# An antibody against a helical face of a DUF982 protein

A glutamate projected from a helix at the heart of this site, where an arginine and a serine of the starting antibody both reached its charged tip. The target was a DUF982 domain-containing protein from Phyllobacterium, and the binder was an antibody Fv. Every structure and outcome here came from computation, and none from an assay.

Target sequence: MRDLPFPYVTIETEQLGGTRNISSVEEAADFLEMYWPIKKGEKFVEAKQACIEALEGKIMCTAARSAFIEAAKEADIYVAEKRL

Starting design: VH: QVQLVQSGAEVKKPGASVKVSCKASGYTSILYRIHWVRQAPGQGLEWMGTILPLRGPTNYAQKFQGRVSMTRDTSTSTVYMELSSLRYEDTAVYYCARQDSIIYDGGKLTLSEAILYWGQGTLVTVSS VL: QSVLTQPASVSGSPGQSITISCTGTSSDVGLIDYVSWYQQHPGKAPKLMIYEVSKRPSGVSSRFSGSKSGNTASLTISGLQAEDEADYYCFSLASGSRYVFGGGTKLTVL

Modelled complex:
Amino acid sequence: MRDLPFPYVTIETEQLGGTRNISSVEEAADFLEMYWPIKKGEKFVEAKQACIEALEGKIMCTAARSAFIEAAKEADIYVAEKRL
Amino acid sequence: QVQLVQSGAEVKKPGASVKVSCKASGYTSILYRIHWVRQAPGQGLEWMGTILPLRGPTNYAQKFQGRVSMTRDTSTSTVYMELSSLRYEDTAVYYCARQDSIIYDGGKLTLSEAILYWGQGTLVTVSS
Amino acid sequence: QSVLTQPASVSGSPGQSITISCTGTSSDVGLIDYVSWYQQHPGKAPKLMIYEVSKRPSGVSSRFSGSKSGNTASLTISGLQAEDEADYYCFSLASGSRYVFGGGTKLTVL
């Protein structure tokens, strides 16, 4: 099974400054499901939905990436992103 | 609609291991979570852990750390729960249970942390 | 440790309303915000009745409703019927991406 890649997005993972680069729709989806700090919010829901739609081939990987970035900002864990 | 079909009942001796399968079929999102939940005779439901079949990360209840392993086979839409070092108190019905994070209810997409679908259960009996 | 506490049993007569409580008993703030409720008849798998505190899935009778107040979620069954006699469990997301069931409540219809 081939991942749906996108340019990385850097997010916080631990309270002591740990970070992680997320670079695929599958990785973003797993992170939203397993490791998200606060499982609520409009952008959080939209990011999960966008990941599902991208995995189903209904939207582009970069659209799911944009939704993930907005969710990370909503949860105050956004750090950086690789520019296209 | 989603159906979860589990492997058949098992009888095991103390100290052995058991591996229960759970195969998903029907219309399904590829982003879902499978829980394993057990119920000893006359007792309540006990959460054992969860797996995300997409990439396979797991999280186990502290009570089962070191004895439980959850895995998946994406080619067959099947997840597995293996419990080792079996004891008499592990006699129970073992359920797989599916959670979709986004569900359709009333024609709208809704966030959910709820279990939507349950397997039929697998009785595991530990006896000498 | 995350714990959801339910009464061991409740009872009611046909036509009455009954309420089953589910109380978080630890430092897990927000535990009750994700509560779902399951009905289980003997020998059968559980069935989802209420999710996210108060939402009812398609196909579940409007006699079932859910609410919360403080750190307690409640399942209310109005117009009680004999087939409502079952075990009821609350379930929620807890900290660390772990999950917990309440101890269960046996509902008897007298």

Residues were numbered sequentially along each chain, without an antibody numbering scheme. The glutamate was target E33. Its helix also carried the acidic E26, E27 and D30 and the hydrophobic M34. Beyond it, a target loop presented K39 and K40, followed by a helical stretch from F44 to E56.

## CDR-H2 and the acidic helix

Under heavy-chain P57→L, predicted binding was better than in the starting design. The proline, in CDR-H2, had rested against target D30 and M34, whereas the leucine touched only D30. Elsewhere, heavy-chain L54 reached target L55 and heavy-chain L111 reached target K40, while heavy-chain R55 lost a salt bridge to target D3. Proline restricts the backbone, so its removal may have let the loop settle differently. This variant became the best design so far.

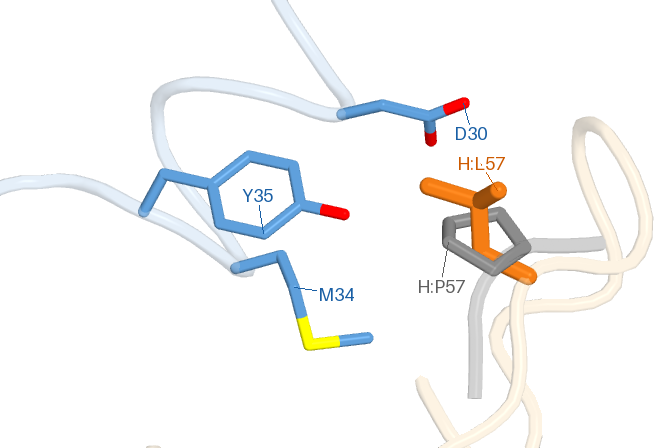
Heavy-chain P57→L, with the old side chain in gray, the new one in orange, and target D30, M34 and Y35 in blue. Only one of the repeated predictions is pictured each time, with dashes for its possible hydrogen bonds; a bond that most other predictions lack is treated as absent in the text.

With heavy-chain L52→F in place, the binder was predicted to roughly match the best design so far. This CDR-H2 leucine had touched only target M34, and the larger ring spread across A29, D30, E33 and M34. Meanwhile, heavy-chain L31 lost contact with target A29 and E33, so the ring may simply have taken over surface that was already covered. The substitution was not kept.

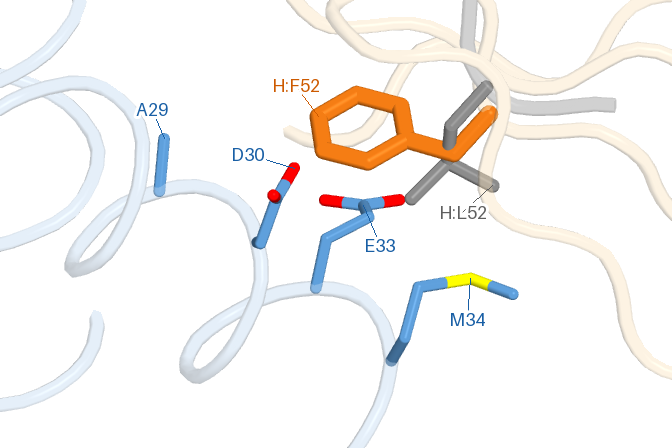
Heavy-chain L52→F beside target A29, D30, E33 and M34.

When introduced together, heavy-chain L52→I and R55→I and light-chain Y34→S severely impaired predicted binding. Heavy-chain R55 had lain along target E26, E27 and D30, forming a salt bridge with D30. Heavy-chain L52 had met target M34, and light-chain Y34 had grazed target K39. The variant could not be placed reliably on the target. Removing a positive charge from an acidic patch was a plausible cause, but the three effects could not be separated. None was retained.

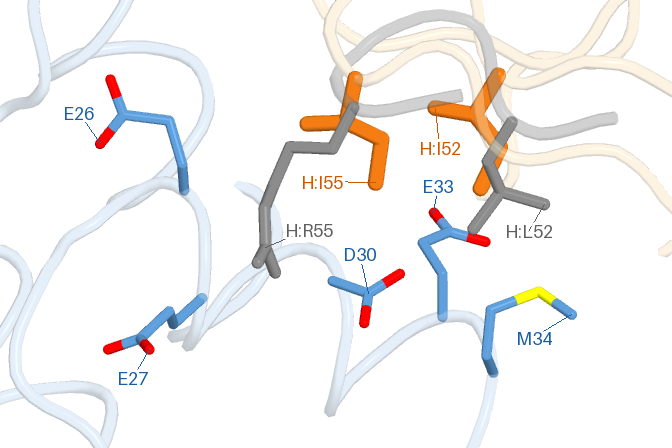
Heavy-chain R55→I and L52→I with target E26, E27, D30, E33 and M34.

With heavy-chain R55→N installed alone, the antibody was predicted to be a far inferior binder, and the variant was discarded. No trustworthy complex emerged, but this time the loss belonged to a single substitution. Asparagine is polar, yet short and neutral. The result suggested that the acidic patch favored the reach of arginine, its charge, or both.

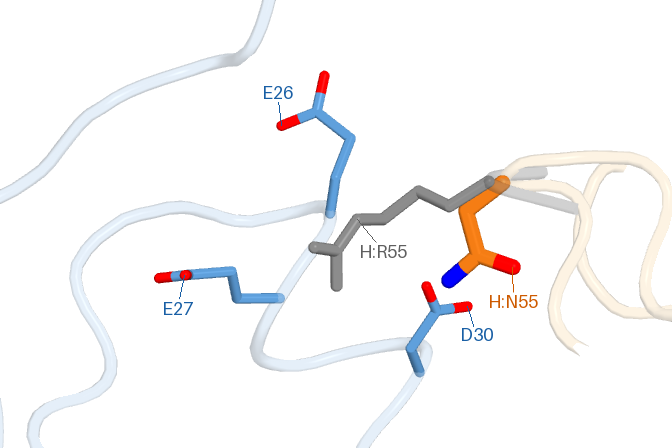
Heavy-chain R55→N, laid onto the earlier design's pose, near target E26, E27 and D30.

## Around the central glutamate and the lysine loop

Under heavy-chain S101→R, modelled binding was far worse. This CDR-H3 serine had hydrogen-bonded to both target E33 and K48, a role suited to a small hydroxyl that can donate and accept. The variant's binding position was uncertain. Arginine probably crowded the space and brought a positive charge too near the lysine. Serine stayed.

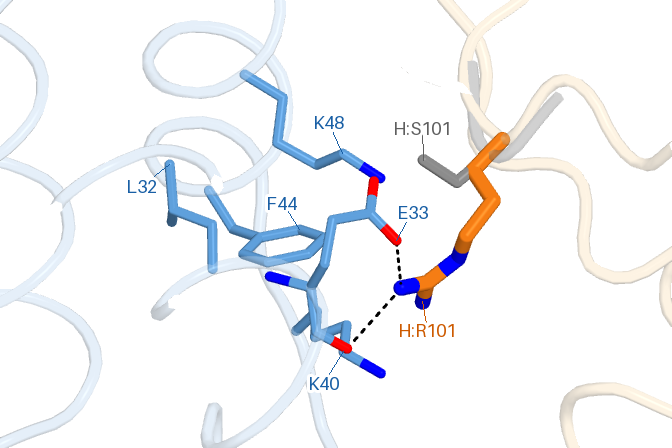
Heavy-chain S101→R among target L32, E33, K40, F44 and K48.

With light-chain L93→F in place, the binder performed about as well in prediction as the best design so far. Both side chains at this CDR-L3 position leaned on target K39, whose hydrocarbon stem can suit either an aliphatic or an aromatic neighbor. Heavy-chain E113 gained contact with that lysine, while heavy-chain L109 left target Q49. The ring offered no evident advantage and was not adopted.

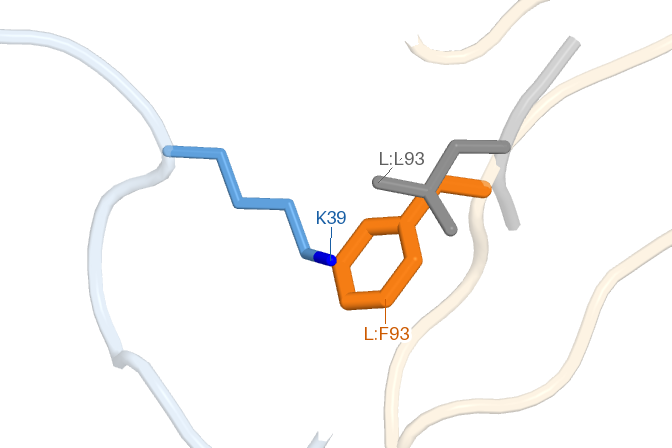
Light-chain L93→F next to target K39.

When introduced as a set, heavy-chain L52→I and S101→P and light-chain L93→V impaired predicted binding. The isoleucine still touched target M34, but the valine only brushed target K39. The proline sat against target E33 without the serine's hydrogen bonds to E33 and K48, and heavy-chain R33 now lay near the like charge of target K48. The missing hydroxyl was a reasonable suspect, although the other substitutions could have contributed. The set was dropped.

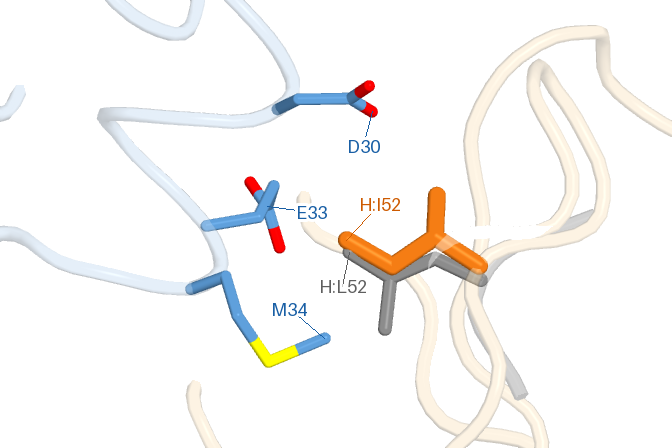
Heavy-chain L52→I beside target D30, E33 and M34.

With heavy-chain R33→L installed, the antibody was predicted to be a superior binder. The CDR-H1 arginine had formed a salt bridge with target E33 and a hydrogen bond to its backbone, but had also stood close to the positive target K39. Leucine gave up those bonds and made only glancing contact with E33, while heavy-chain I102 gained packing against target Q49 and I52. Relief of charge repulsion may have outweighed the lost bonds: the worth of a salt bridge depends on its surroundings. The substitution was carried forward.

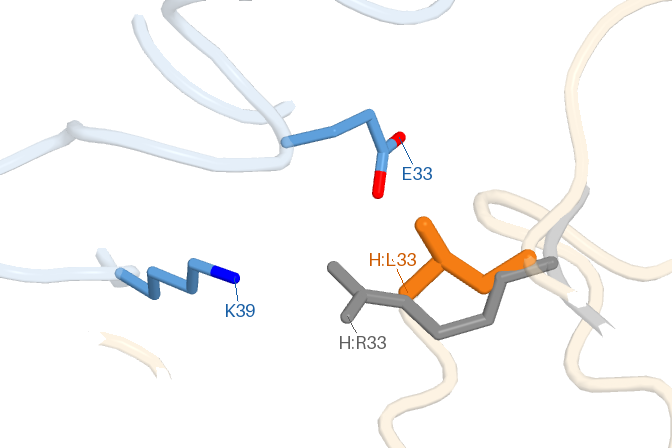
Heavy-chain R33→L with target E33 and K39.

## The surface around target D30 and M34

Under heavy-chain L33→S, L57→P and S101→H, predicted binding was far worse, with no dependable arrangement of the complex. Heavy-chain L57 had by now covered target D30, M34 and Y35, while heavy-chain L33 had scarcely met the target. Restoring proline undid an earlier gain, and histidine put a bulky ring where serine had linked target E33 and K48. Any of the three might have contributed, and all were rejected.

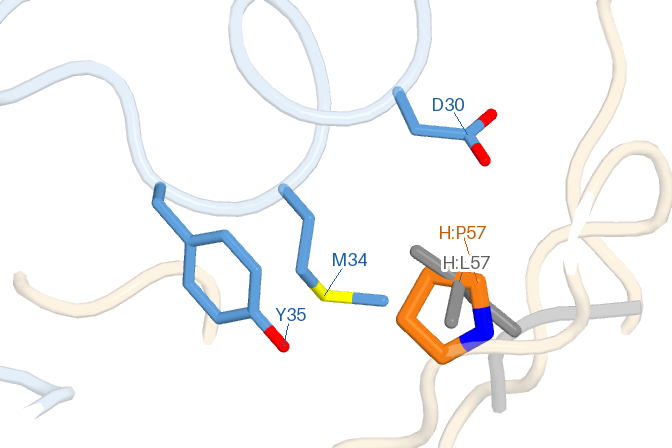
Heavy-chain L57→P near target D30, M34 and Y35.

With heavy-chain L52→R, R55→K and L109→Y in place, the binder was predicted to fall far short of the best design so far. Heavy-chain L52 had fitted against target D30, E33 and M34, and heavy-chain L109, in CDR-H3, against target Q49. The new contacts were too uncertain to interpret. Lysine preserved the charge at heavy-chain position 55, which did not suffice in this combination, although lysine was never tested alone. The variant was set aside.

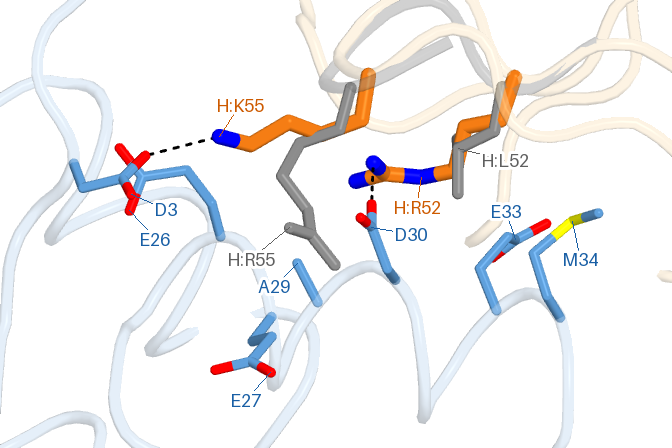
Heavy-chain L52→R and R55→K with target D3, E26, E27, A29, D30, E33 and M34.

When introduced together, heavy-chain I30→F and R55→Y and light-chain S97→H greatly weakened predicted binding. Heavy-chain I30 had touched target L55 and E56. Light-chain S97, in CDR-L3, had hydrogen-bonded to target Q15 and the backbone of M34. The variant had no reliable binding geometry, so the cause stayed open, though it again lacked the arginine facing the acidic patch. Nothing was carried forward.

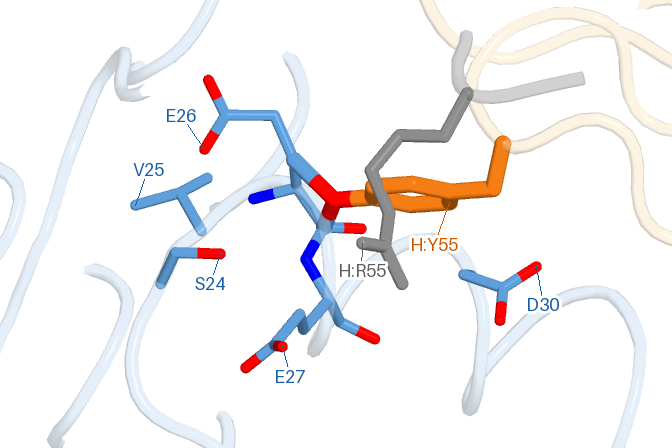
Heavy-chain R55→Y beside target S24, V25, E26, E27 and D30.

With heavy-chain L52→F and L57→T and light-chain S95→R installed, the antibody was a better binder in prediction, and all three were kept. The phenylalanine added target A29 to the surface that leucine had covered. The threonine maintained contact with target D30, M34 and Y35 and added a hydrogen bond to D30, its methyl and hydroxyl suiting this mixed surface. Light-chain position 95 made no lasting target contact before or after.

Because phenylalanine alone had been neutral in an earlier background, the new hydrogen bond was an attractive explanation, but no variant isolated it. Heavy-chain R55 also lost its salt bridge to target D30, suggesting that its value did not rest on that particular pairing.

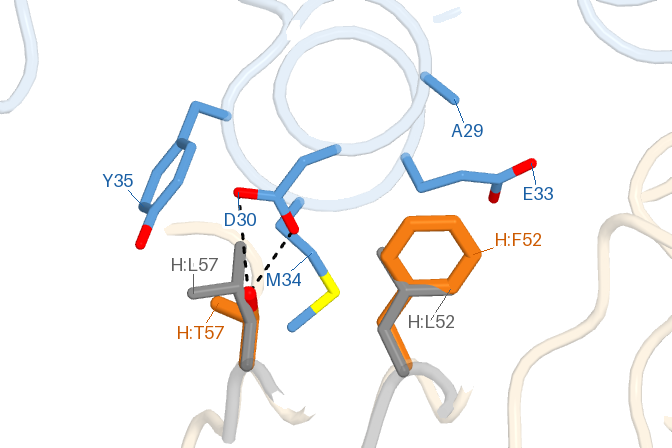
Heavy-chain L52→F and L57→T against target A29, D30, E33, M34 and Y35.

## The loops flanking the central helix

Under heavy-chain R55→Q and E113→R and light-chain S97→R, computed binding was far worse, and the antibody could not be positioned with confidence. Heavy-chain R55 had been paired with target D3 while lying against E26 and D30. Heavy-chain E113, in CDR-H3, had skimmed target K39 and K48, so reversing its charge may have caused repulsion. The light-chain substitution removed the serine bonded to target Q15 and M34. These possible costs could not be disentangled, and the variant was dropped.

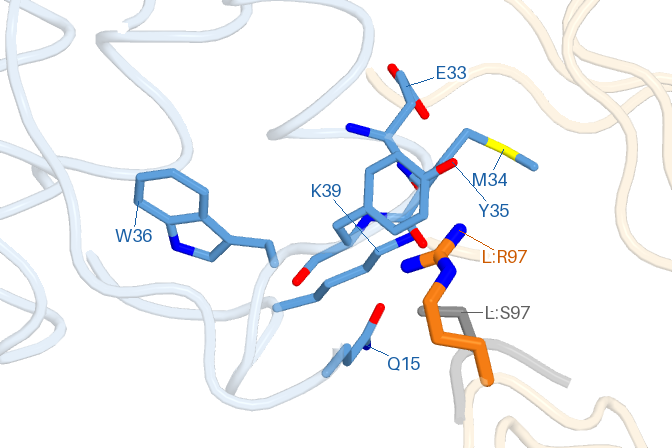
Light-chain S97→R, laid onto the earlier design's pose, with target Q15, E33, M34, Y35, W36 and K39.

With heavy-chain T28→N and I30→T and light-chain P57→R in place, the binder was predicted to outperform the best design so far. In CDR-H1, T28 had made no steady contact and I30 had rested on target I52 and L55; both replacements merely brushed target M1. Heavy-chain L31 shifted from target I52 to L55 and E56, and heavy-chain L33 gained target M34. Light-chain position 57, in CDR-L2, stayed out of the interface. These contacts did not clearly explain the gain. All three substitutions were retained.

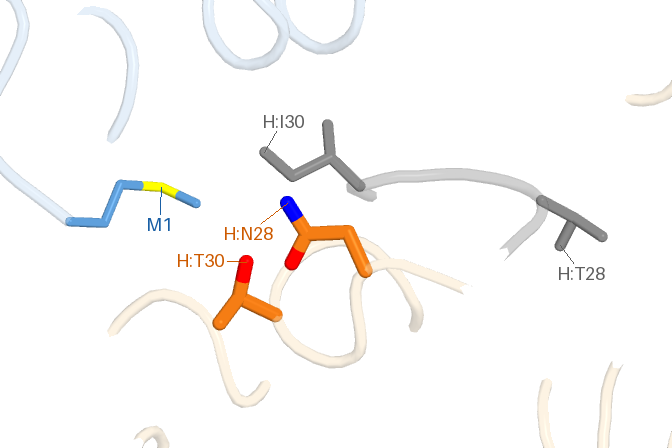
Heavy-chain I30→T and T28→N near target M1, with the old binder laid onto the new pose.

When introduced together, heavy-chain F52→Y and D100→Y and light-chain L31→I had little effect on predicted binding. Heavy-chain Y52 covered target D30, E33 and M34, as phenylalanine had, and regained A29. The other two positions had no steady target contact in either form. Target E33 lost its hydrogen bond to heavy-chain S101 but acquired one from heavy-chain Q99, which perhaps compensated. The variant was not adopted.

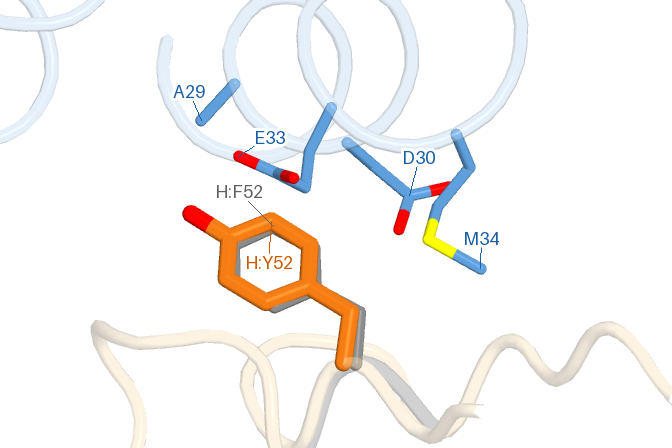
Heavy-chain F52→Y beside target A29, D30, E33 and M34.

With light-chain Y34→I installed, the antibody was predicted to be a roughly equivalent binder. The CDR-L1 tyrosine had lain against target K39 and K40 and hydrogen-bonded to the K39 backbone, whereas isoleucine made no persistent contact. Those interactions apparently added little, showing that a visible contact need not be an important one. Tyrosine remained.

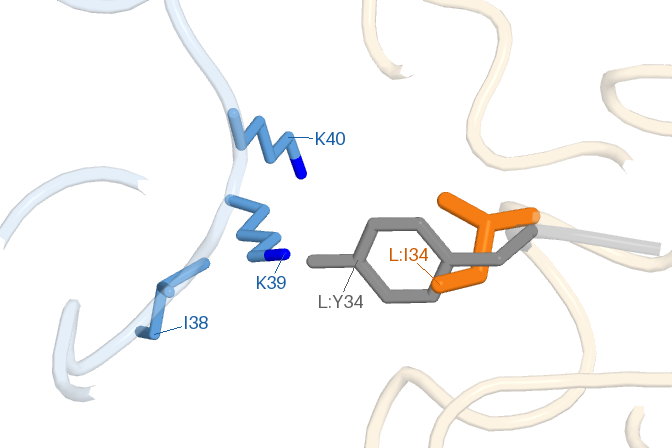
Light-chain Y34→I near target I38, K39 and K40.

## The whole interface

The best design overall carried heavy-chain T28→N, I30→T, R33→L, L52→F and P57→T (by way of leucine), with light-chain P57→R and S95→R. Its predicted binding was far better than that of the starting design, and its interface was modelled with confidence.

Final design: VH: QVQLVQSGAEVKKPGASVKVSCKASGYNSTLYLIHWVRQAPGQGLEWMGTIFPLRGTTNYAQKFQGRVSMTRDTSTSTVYMELSSLRYEDTAVYYCARQDSIIYDGGKLTLSEAILYWGQGTLVTVSS VL: QSVLTQPASVSGSPGQSITISCTGTSSDVGLIDYVSWYQQHPGKAPKLMIYEVSKRRSGVSSRFSGSKSGNTASLTISGLQAEDEADYYCFSLARGSRYVFGGGTKLTVL

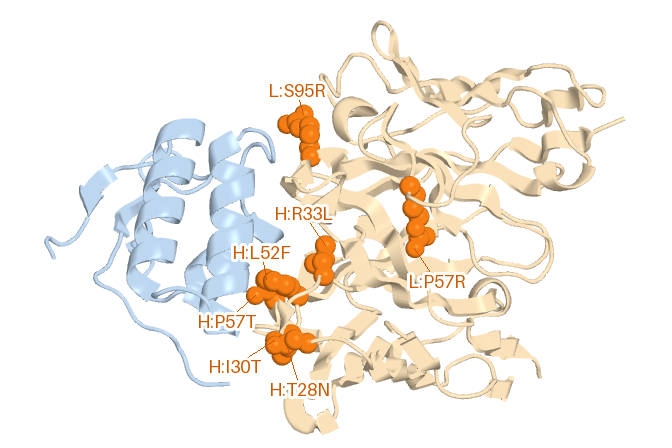
The final complex, with the target in pale blue, the binder in pale orange, and side chains that differ from the start as orange spheres.

The predictions most clearly favored arginine at heavy-chain 55, along target E26, E27 and D30, and a small hydrogen-bonding serine at heavy-chain 101, between target E33 and K48. Every variant that replaced either fared worse, although only one substitution at each was tested alone.

Around these, the predictions preferred leucine to arginine at heavy-chain 33. They accepted leucine or an aromatic ring at heavy-chain 52, over target M34. At heavy-chain 57 they favored leucine over proline, and threonine as part of a combination. Heavy-chain I102, L109 and L111 supplied hydrophobic packing along target F44, V45, K48 and Q49, but were not tested individually. Light-chain 34 and 93 each tolerated another hydrophobic side chain.

The designs favored in prediction thus kept a long positive side chain at the acidic patch and hydrophobic cover over target M34, while avoiding bulk or proline between target E33 and K48 and positive charge close to target K39 and K48.